# Antibody Fv swaps against a WG repeat-containing protein

The target was a WG repeat-containing protein from Fluviicola sp., possibly just one domain of it.

Target sequence: MNFKQLLIGVLLFSSVSYGQTGYKKVYKSGEYQPNWSLVKTIAGTYGFIDKSGKEVVHPIYAKIWKFGEYHENIALVKSITDTYGFIDKTGKEVVHPIYTLEEIKQRFRTLYQP

Starting Fv, numbered sequentially along each chain: VH: EVQLQESGAELMKPGASVKISCKATGYNITKGIMEWIKQRPGHSLEWIGEIIPLIGKIYYNEKVKGKVTFTADASSNTAYMQLSSLTSEDSAVYYCARTHGGMDYWGQGTTLTVSS VL: DIELTQSPATLSVTPGDSVSLSCRASQSIDDRLHWYQQKSHESPRLLIKYTNIRESGIPSRFSGSGSGTDFTLSINSVETEDFGVYFCQQSDSYPYTFGGGTKLDIK

Computed backbone of the complex, before any changes:
Amino acid sequence: MNFKQLLIGVLLFSSVSYGQTGYKKVYKSGEYQPNWSLVKTIAGTYGFIDKSGKEVVHPIYAKIWKFGEYHENIALVKSITDTYGFIDKTGKEVVHPIYTLEEIKQRFRTLYQP
Amino acid sequence: EVQLQESGAELMKPGASVKISCKATGYNITKGIMEWIKQRPGHSLEWIGEIIPLIGKIYYNEKVKGKVTFTADASSNTAYMQLSSLTSEDSAVYYCARTHGGMDYWGQGTTLTVSS
Amino acid sequence: DIELTQSPATLSVTPGDSVSLSCRASQSIDDRLHWYQQKSHESPRLLIKYTNIRESGIPSRFSGSGSGTDFTLSINSVETEDFGVYFCQQSDSYPYTFGGGTKLDIK
């Protein structure tokens, strides 16, 4: 499943000048990345918006960790199916979230080669 | 080891309804995403939609909206697809499949024949 | 809907040949392209996910490449068990869509 489609569909239906309409919560900017605010959808998934309200990380993740815990340029993400990957500081999935946490720990250097 | 076991072949009359089951073993369907796919003889695969039991979300291909209903039962670890108002266009093999980066496990397929 | 166009429709090869199967998307799908094999009277089998990630248990003679709109499945040194129909599938946008398939015949 591609959660981007679910959340894009919700945002498209409510995209007419509502600002933060469609999010259950918008967190304080800068907690993860300068100029990014963590958002939580009604479905309970997480992503990021920039200062203009544009989704820089589509809110499709069950959990997003802080940048720098594994490598300074990436953040661990967890899918709704309890599998893990990484996003970078542009919001791109540099490791798709299809691995168990054990696989991440064992195979990190193979999976992420900057 | 993950397995998806579908219910047996069905021979149905036009206008009837049918419910196809997909029983999962080796994982918990409430922690996964289940796809449903149609394949008519000599045709490619057609995505019908998906159900995400954990969050109760269902996505249907617009082409089948109103004909198809997905449900899931956590206690039996079984997903269901019901097709209503059957026509000969519904004659096909129907697959359930789990998604994990791709559709990595598939049911054996349920052949549905709708005779006019 | 994103259209996936597979070519060629049929490819006849001798065991030991290396082949490339093409899948072209009507718009960019980033790397969200997956490959399946379907043998006669069987369910599809996932080969490659996300353009180039080989599924566990898939022989190393299978590989995938591409990005955006143009994708390729390569089979190095085709074996007799490889014949069947190969489908590409995108998961970038709903509805998910499949290509029309490439039939790999053994000669």
């Amino acid at each position: 499943m591609n959660f981007k489609q679910l959340l894009i569909g919700v945002l498209l239906f409510s995209s007419v000048s509502y600002g933060q309409t469609g999010y259950k919560k918008v967190y304080k900017s800068g907690e993860y990345q300068p100029n990014w605010s963590l958002v939580k959808t009604i479905a309970g998934t997480y992503g990021f918006i920039d200062k203009s309200g544009k989704e820089v990380v589509h809110p499709i993740y069950a959990k997003i960790w802080k940048f720098g815990e594994y490598h300074e340029n990436i953040a661990l993400v967890k899918s709704i199916t309890d599998t893990y990957g990484f996003i970078d500081k542009t919001g791109k999935e540099v490791v798709h979230p299809i691995y168990t946490l054990e696989e991440i720990k064992q195979r990190f250097r193979t999976l992420y080669q900057p | 080891e993950v397995q998806l076991q579908e219910s047996g072949a069905e021979l149905m009359k036009p206008g009837a309804s049918v419910k196809i089951s997909c029983k999962a073993t080796g994982y918990n369907i409430t922690k996964g995403i289940m796809e449903w796919i149609k394949q008519r003889p000599g045709h490619s695969l057609e995505w019908i939609g998906e159900i995400i039991p954990l969050i109760g979300k269902i996505y249907y291909n617009e082409k089948v909206k109103g004909k198809v209903t997905f449900t899931a039962d956590a206690s039996s670890n079984t997903a269901y697809m019901q097709l209503s108002s059957l026509t000969s266009e519904d004659s096909a093999v129907y697959y359930c499949a789990r998604t994990h980066g791709g559709m990595d496990y598939w049911g054996q397929g349920t052949t549905l024949t709708v005779s006019s | 809907d994103i259209e996936l166009t597979q070519s060629p429709a049929t490819l006849s090869v001798t065991p030991g040949d290396s082949v490339s199967l093409s899948c072209r998307a009507s718009q960019s799908i980033d790397d969200r392209l997956h490959w399946y094999q379907q043998k006669s009277h069987e369910s599809p089998r996932l080969l490659i996910k996300y353009t180039n990630i080989r599924e566990s248990g898939i022989p190393s003679r299978f590989s995938g490449s591409g990005s955006g709109t143009d994708f390729t499945l390569s089979i190095n040194s085709v074996e007799t068990e490889d014949f069947g129909v190969y489908f590409c599938q995108q998961s970038d946008s709903y509805p998910y869509t499949f290509g029309g398939g490439t039939k790999l015949d053994i000669k």

All structures and binding outcomes here came from a model's predictions, and none was measured experimentally.

## Round 1: light Asp30 to Ser

Light Asp30, in CDR-L1, had no lasting contact with the target. With Ser there, the prediction was essentially unchanged, and the starting design remained the parent. Ser found no partner either. The pose shifted, and heavy Tyr59 and light Tyr94 lost their packing against target Leu6 and Gln5, which suggests those contacts mattered little.

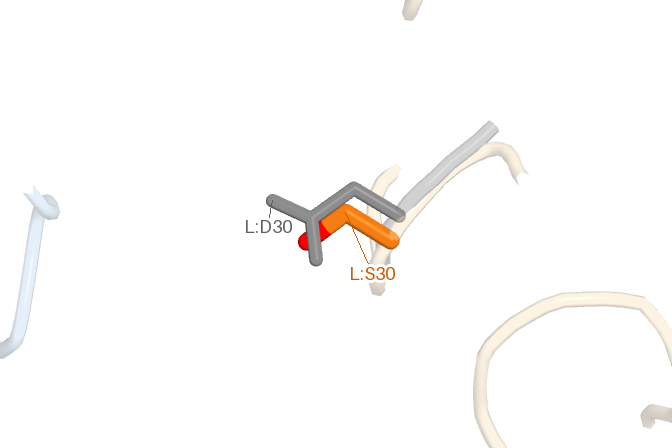
Light Asp30 to Ser, with old side chains gray and new ones orange; target residues are blue in these close-ups, though none is near enough here. Here and below, any dashes link polar atoms that lie close in one sampled model; the text goes by what most predictions agree on, which may be fewer bonds.

## Round 2: light Tyr50 to Lys

Light Tyr50, in CDR-L2, lay against target His96 and Ile98. The Lys variant ranked far lower, and the model could not place it confidently. A flexible, charged chain probably made a poor substitute for a flat ring covering an imidazole and a hydrophobic side chain.

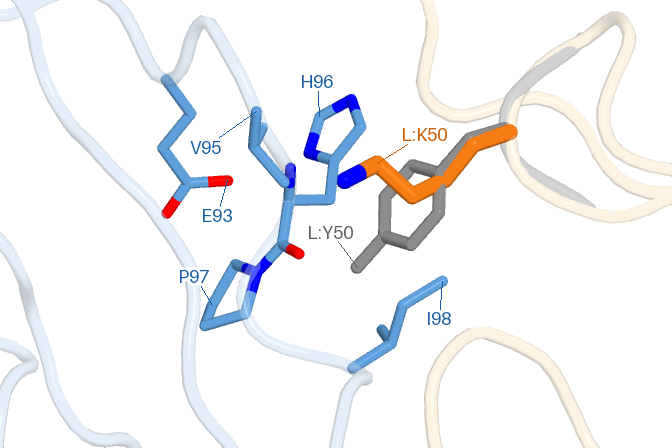
Light Tyr50 to Lys, overlaid on the parent's pose, near target His96, Pro97 and Ile98.

## Round 3: heavy Leu54 to Phe, light Ser91 to Asn, light Tyr94 to Trp

Heavy Leu54 in CDR-H2 grazed target Ile80. In CDR-L3, light Ser91 had no regular partner and light Tyr94 rested on target Gln5. The trio came out far behind in the prediction, without a reliable pose. All three side chains grew, so crowding was possible, but no single swap could be blamed.

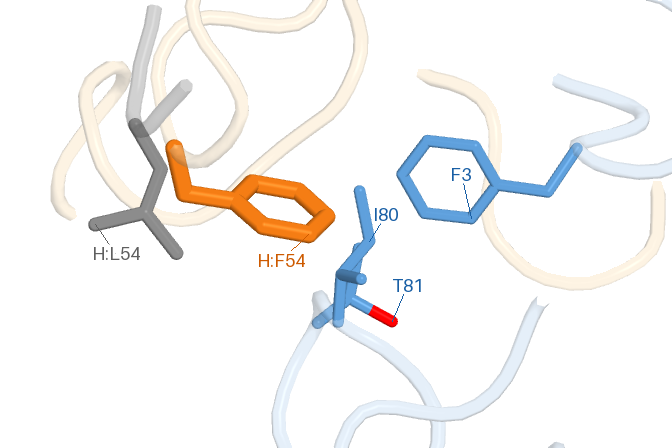
Heavy Leu54 to Phe, overlaid on the parent's pose, with target Phe3, Ile80 and Thr81.

## Round 4: heavy Tyr59 to Val, heavy Thr99 to Trp, light Tyr96 to Leu

Heavy Tyr59 in CDR-H2 leaned on target Leu6, heavy Thr99 in CDR-H3 held no contact, and light Tyr96 in CDR-L3 brushed target Met1 and Asn2. This variant was a much poorer predicted binder, and its placement was uncertain. The modest contacts at stake did not explain that. Reshaping the region where the heavy and light loops meet may have contributed.

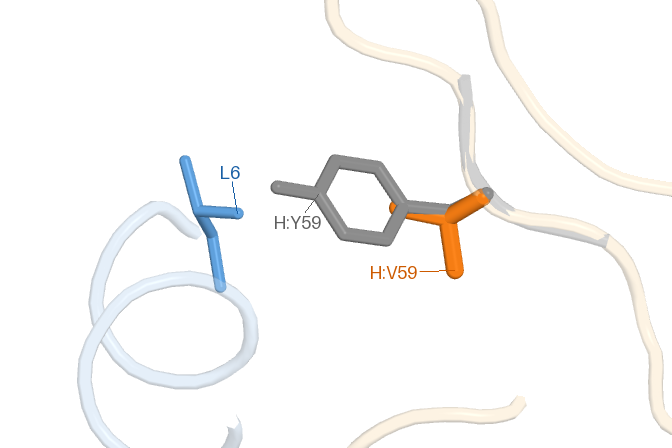
Heavy Tyr59 to Val, superimposed on the parent's pose, beside target Leu6.

## Round 5: heavy Ile33 to His, Tyr59 to Ala and His100 to Phe

Heavy Ile33 in CDR-H1 packed against target Met1, Ile80 and Thr81, heavy Tyr59 against target Leu6, and heavy His100 in CDR-H3 against target Thr83 and Ile98. By the model, the variant was less likely to bind. No dependable pose emerged, perhaps because three packing residues were altered at once.

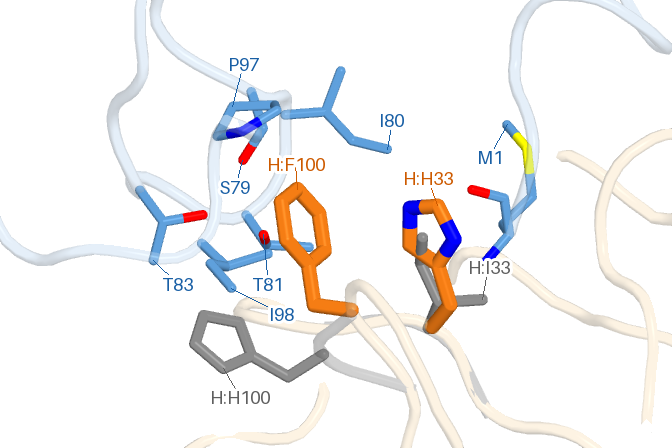
Heavy His100 to Phe and Ile33 to His, overlaid on the parent's pose, with target Met1, Ile80, Thr81, Thr83 and Ile98.

## Round 6: light Asp92 to Asn

Light Asp92, in CDR-L3, only skimmed target Asn2, Lys4 and Gln5. The swap was computed to be favorable, and this design became the parent. The pose moved, leaving Asn92 in faint contact with target Ser14. Asn keeps the shape of Asp without its charge, which may have suited the new arrangement, but so light a touch did not account for the gain.

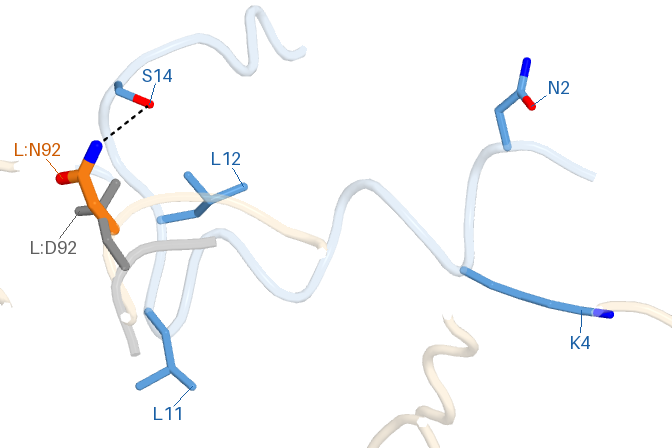
Light Asp92 to Asn, with target Asn2, Lys4 and Ser14.

## Round 7: light Ser93 to Trp

Next along CDR-L3, light Ser93 just reached target Ser14. With Trp, the design ranked lower than the parent. The pose changed and the indole found no stable partner, so its bulk may have disturbed the loop while adding no packing.

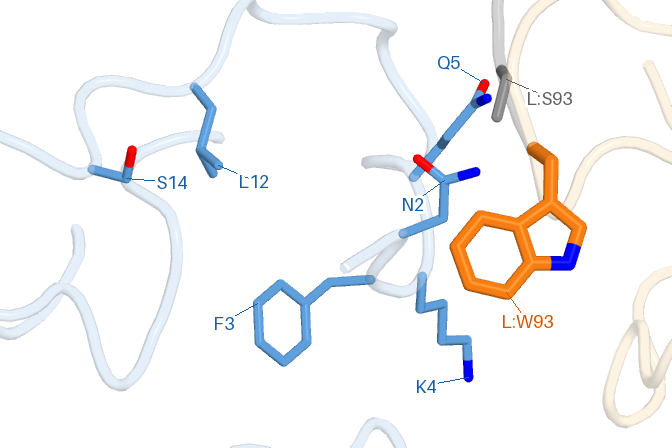
Light Ser93 to Trp, near target Lys4, Gln5 and Ser14.

## Round 8: heavy Gly101 to Asp

Heavy Gly101, in CDR-H3, made glancing contact with target Ile98. The model judged the Asp variant much less likely to bind. Asp101 did press against target Ile98, but the pose shifted and heavy His100 lost that same partner. Setting a carboxylate against a hydrocarbon side chain was probably costly, and the loop may also have needed glycine's flexibility.

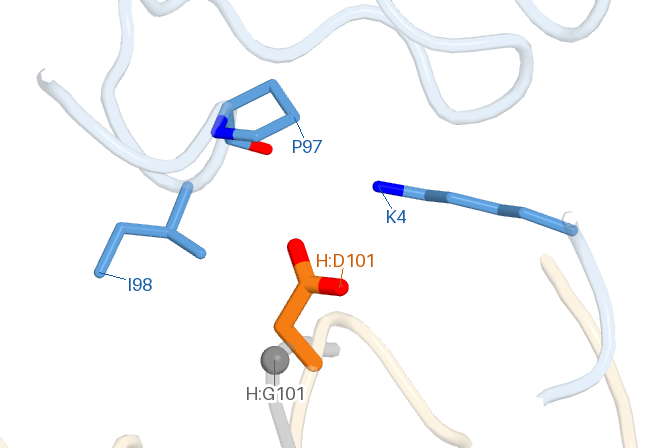
Heavy Gly101 to Asp, with target Lys4, Pro97 and Ile98.

## Round 9: heavy Lys57 to Arg

Heavy Lys57, in CDR-H2, packed against target Leu7. Arg came out ahead in the prediction and joined light Asn92 in the parent.

In a shifted pose, Arg57 formed a salt bridge with target Glu55, hydrogen-bonded to target Gln20, and lay against both Gln20 and target Pro59. Heavy Leu54, Ile55 and His100 gained packing on target Ala43, Thr45 and Thr81, respectively. Since Lys is also positive, the advantage likely came from the broad guanidinium group, which can stack and donate several hydrogen bonds at once.

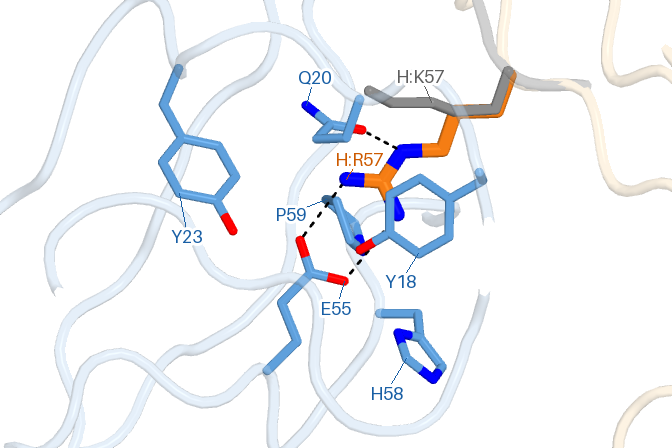
Heavy Lys57 to Arg, with the old binder laid onto the new pose, among target Gln20, Glu55 and Pro59.

## Round 10: heavy Gly32 to Arg, heavy Arg57 to Lys, light Arg32 to Tyr

Heavy Gly32 in CDR-H1 grazed target Ile80 and Thr81, and heavy Arg57 held target Gln20, Glu55 and Pro59. Light Arg32 in CDR-L1 formed a salt bridge with target Glu93 and rested on target His96. Together, the swaps were computed to be strongly unfavorable.

The pose moved, and some new hydrogen bonds appeared: heavy Arg32 and His100 reached the backbone of target Thr81 and Ile98, and light Tyr32 bonded to target Glu93 while still touching His96. However, heavy Lys57 merely packed against target Tyr18, both salt bridges disappeared, and the packing gained in round 9 was gone. Those losses probably outweighed the new bonds, though the swaps' separate shares were unknown.

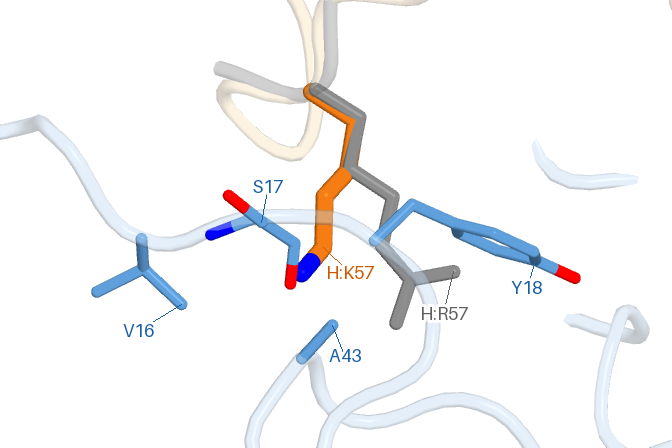
Heavy Arg57 to Lys, with the old binder laid onto the new pose, near target Ser17, Tyr18 and Ala43.

## Round 11: heavy Tyr59 to Trp

In the current parent, heavy Tyr59 no longer had a consistent target partner. The Trp variant ranked about level and was not kept. Its larger ring reached target Val16, a contact that apparently added little.

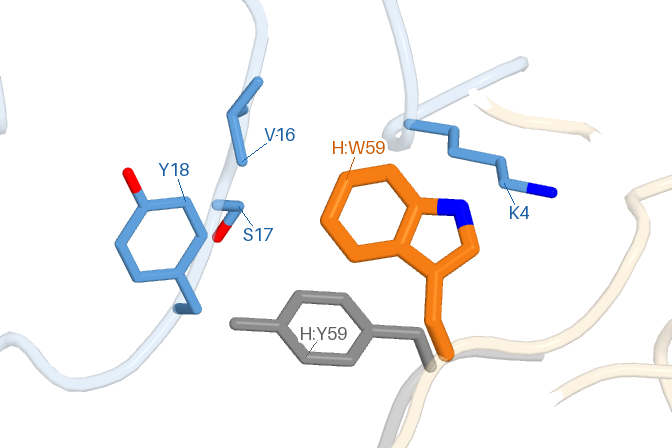
Heavy Tyr59 to Trp, beside target Val16, Ser17 and Tyr18.

## Round 12: heavy Leu54 to Glu

Heavy Leu54 now nestled against target Ala43, Thr45 and Ile80. Glu made the design a far poorer predicted binder, with no trustworthy pose. This largely nonpolar patch probably offered nothing to repay the cost of stripping water from a carboxylate.

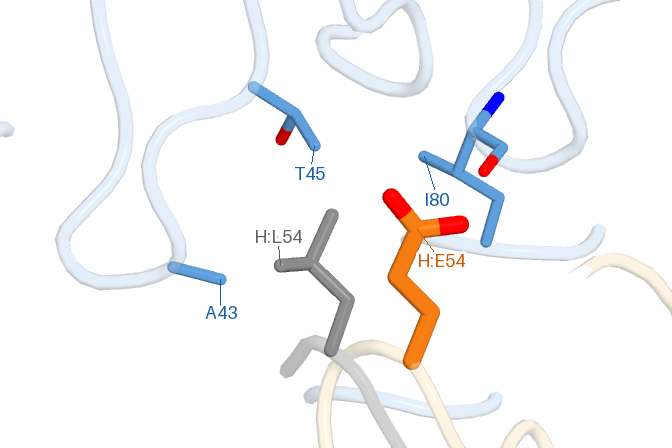
Heavy Leu54 to Glu, with target Ala43, Thr45 and Ile80.

## Round 13: heavy Asn28 to Thr, heavy Thr99 to Ala, light Ser91 to Asp

Heavy Asn28 in CDR-H1, heavy Thr99 in CDR-H3 and light Ser91 in CDR-L3 all lacked persistent target contacts. The combination ranked higher, so all three swaps passed into the parent. None of the new residues engaged the target steadily, and heavy His100 lost its packing on target Ile98. The contacts therefore left the gain unexplained. An indirect effect on loop shape was plausible, but could not be assigned to any one swap.

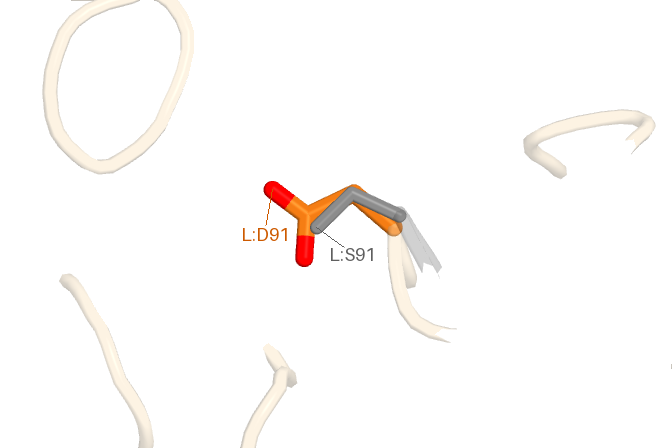
Light Ser91 to Asp, with no target residue near enough to show.

## Round 14: light Arg54 to Leu

Light Arg54, in CDR-L2, made no sustained contact with the target. Leu came out even in the prediction, and the parent kept Arg. The new side chain also stayed clear of the target, which likely explained why losing the charge mattered so little.

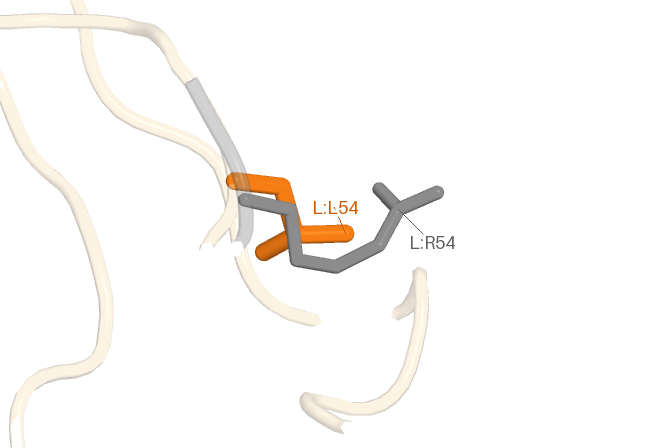
Light Arg54 to Leu, with no target residue within drawing range.

## Round 15: heavy Leu54 to Met, Arg57 to Gln and Tyr59 to Thr

Heavy Leu54 sat against target Ala43 and Ile80, heavy Arg57 paired with target Glu55 and covered Gln20 and Pro59, and heavy Tyr59 brushed target Ser15, Ser17 and Gln20. The variant fell far behind in the prediction and had no well-defined pose. Neutral Gln could not preserve the salt bridge, making it a reasonable suspect, although the other swaps may have contributed.

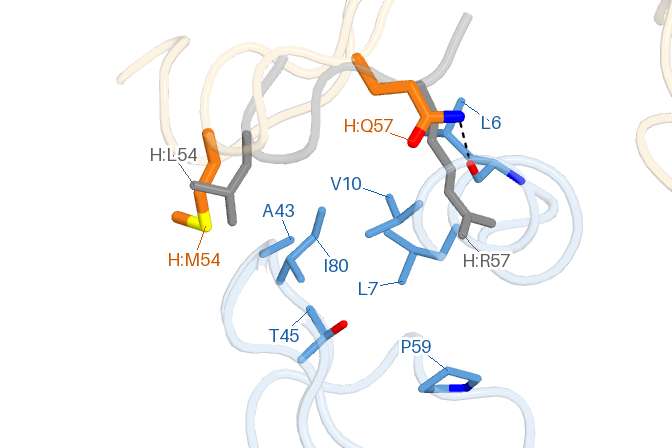
Heavy Arg57 to Gln and Leu54 to Met, with target Ala43, Thr45, Pro59 and Ile80.

## Round 16: heavy Ile55 to Val, light Arg32 to Gly, light Tyr50 to Trp

Heavy Ile55 in CDR-H2 rested on target Thr45. Light Arg32 paired with target Glu93 and touched His96, while light Tyr50 covered target His96 and Ile98. By the model, this set was far less likely to bind, and its pose was unresolved. Gly removed the side chain that made the salt bridge, Val offered less packing surface, and Trp may have fitted poorly. Any of these could have mattered.

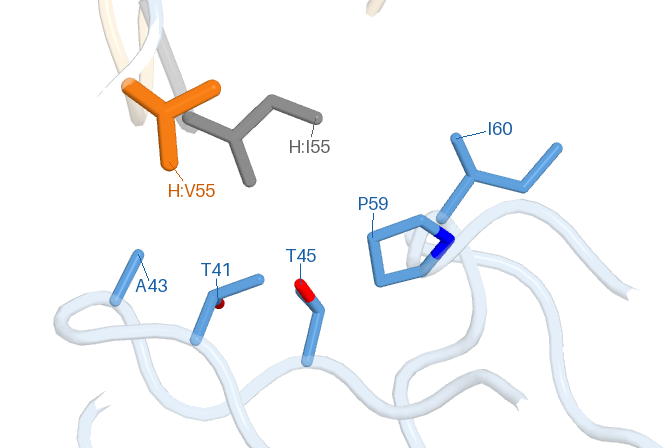
Heavy Ile55 to Val, overlaid on the parent's pose, near target Thr41, Ala43 and Thr45.

## What the predictions favored for this target

The best design came from round 13, carrying heavy Asn28 to Thr, Lys57 to Arg and Thr99 to Ala, plus light Ser91 to Asp and Asp92 to Asn. It was a far better predicted binder than the start, with a confidently modelled interface.

Final Fv: VH: EVQLQESGAELMKPGASVKISCKATGYTITKGIMEWIKQRPGHSLEWIGEIIPLIGRIYYNEKVKGKVTFTADASSNTAYMQLSSLTSEDSAVYYCARAHGGMDYWGQGTTLTVSS VL: DIELTQSPATLSVTPGDSVSLSCRASQSIDDRLHWYQQKSHESPRLLIKYTNIRESGIPSRFSGSGSGTDFTLSINSVETEDFGVYFCQQDNSYPYTFGGGTKLDIK

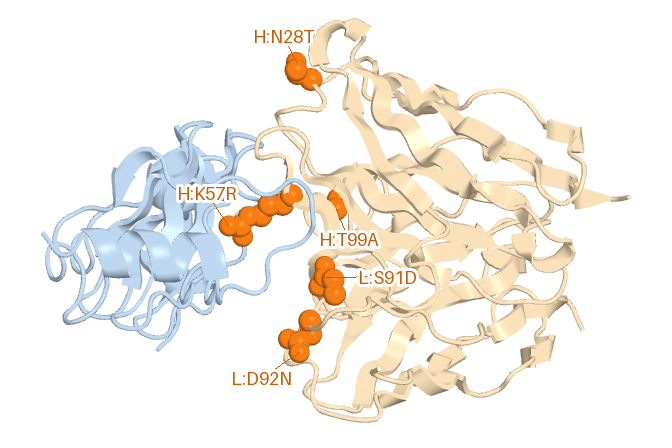
The final complex, with the target pale blue, the binder pale orange and the side chains that differ from the start as orange spheres.

On the heavy chain, the predictions favored Arg over Lys at position 57, facing target Glu55, Gln20 and Pro59. They also favored aliphatic packing from heavy Leu54 on target Ala43 and Ile80, with heavy Ile55 alongside on target Thr45. Heavy Lys31 formed a salt bridge with target Asp82 and a backbone hydrogen bond to Thr81, the heavy Ile58 backbone bonded to target Ser17, and heavy His100 packed on target Thr81 and Thr83, hydrogen-bonding to the latter. These last three positions were never tested alone.

On the light chain, the predictions favored keeping aromatic Tyr50 over target His96 and Ile98, with light Lys49 and Ile53 also covering Ile98 and light Asp31 bonding to His96. Light Arg32 paired with target Glu93, and both combinations that replaced it ranked far lower. Light Asp30 paired with target Lys92, although it had been dispensable in the starting pose. Neutral Asn was preferred to Asp at light 92.

Trp at light 93 was disfavored, and Trp at heavy 59 brought no predicted benefit. The clearest thing to avoid, by the model, was a new charge against the target's nonpolar patches: Lys at light 50, Glu at heavy 54 or Asp at heavy 101.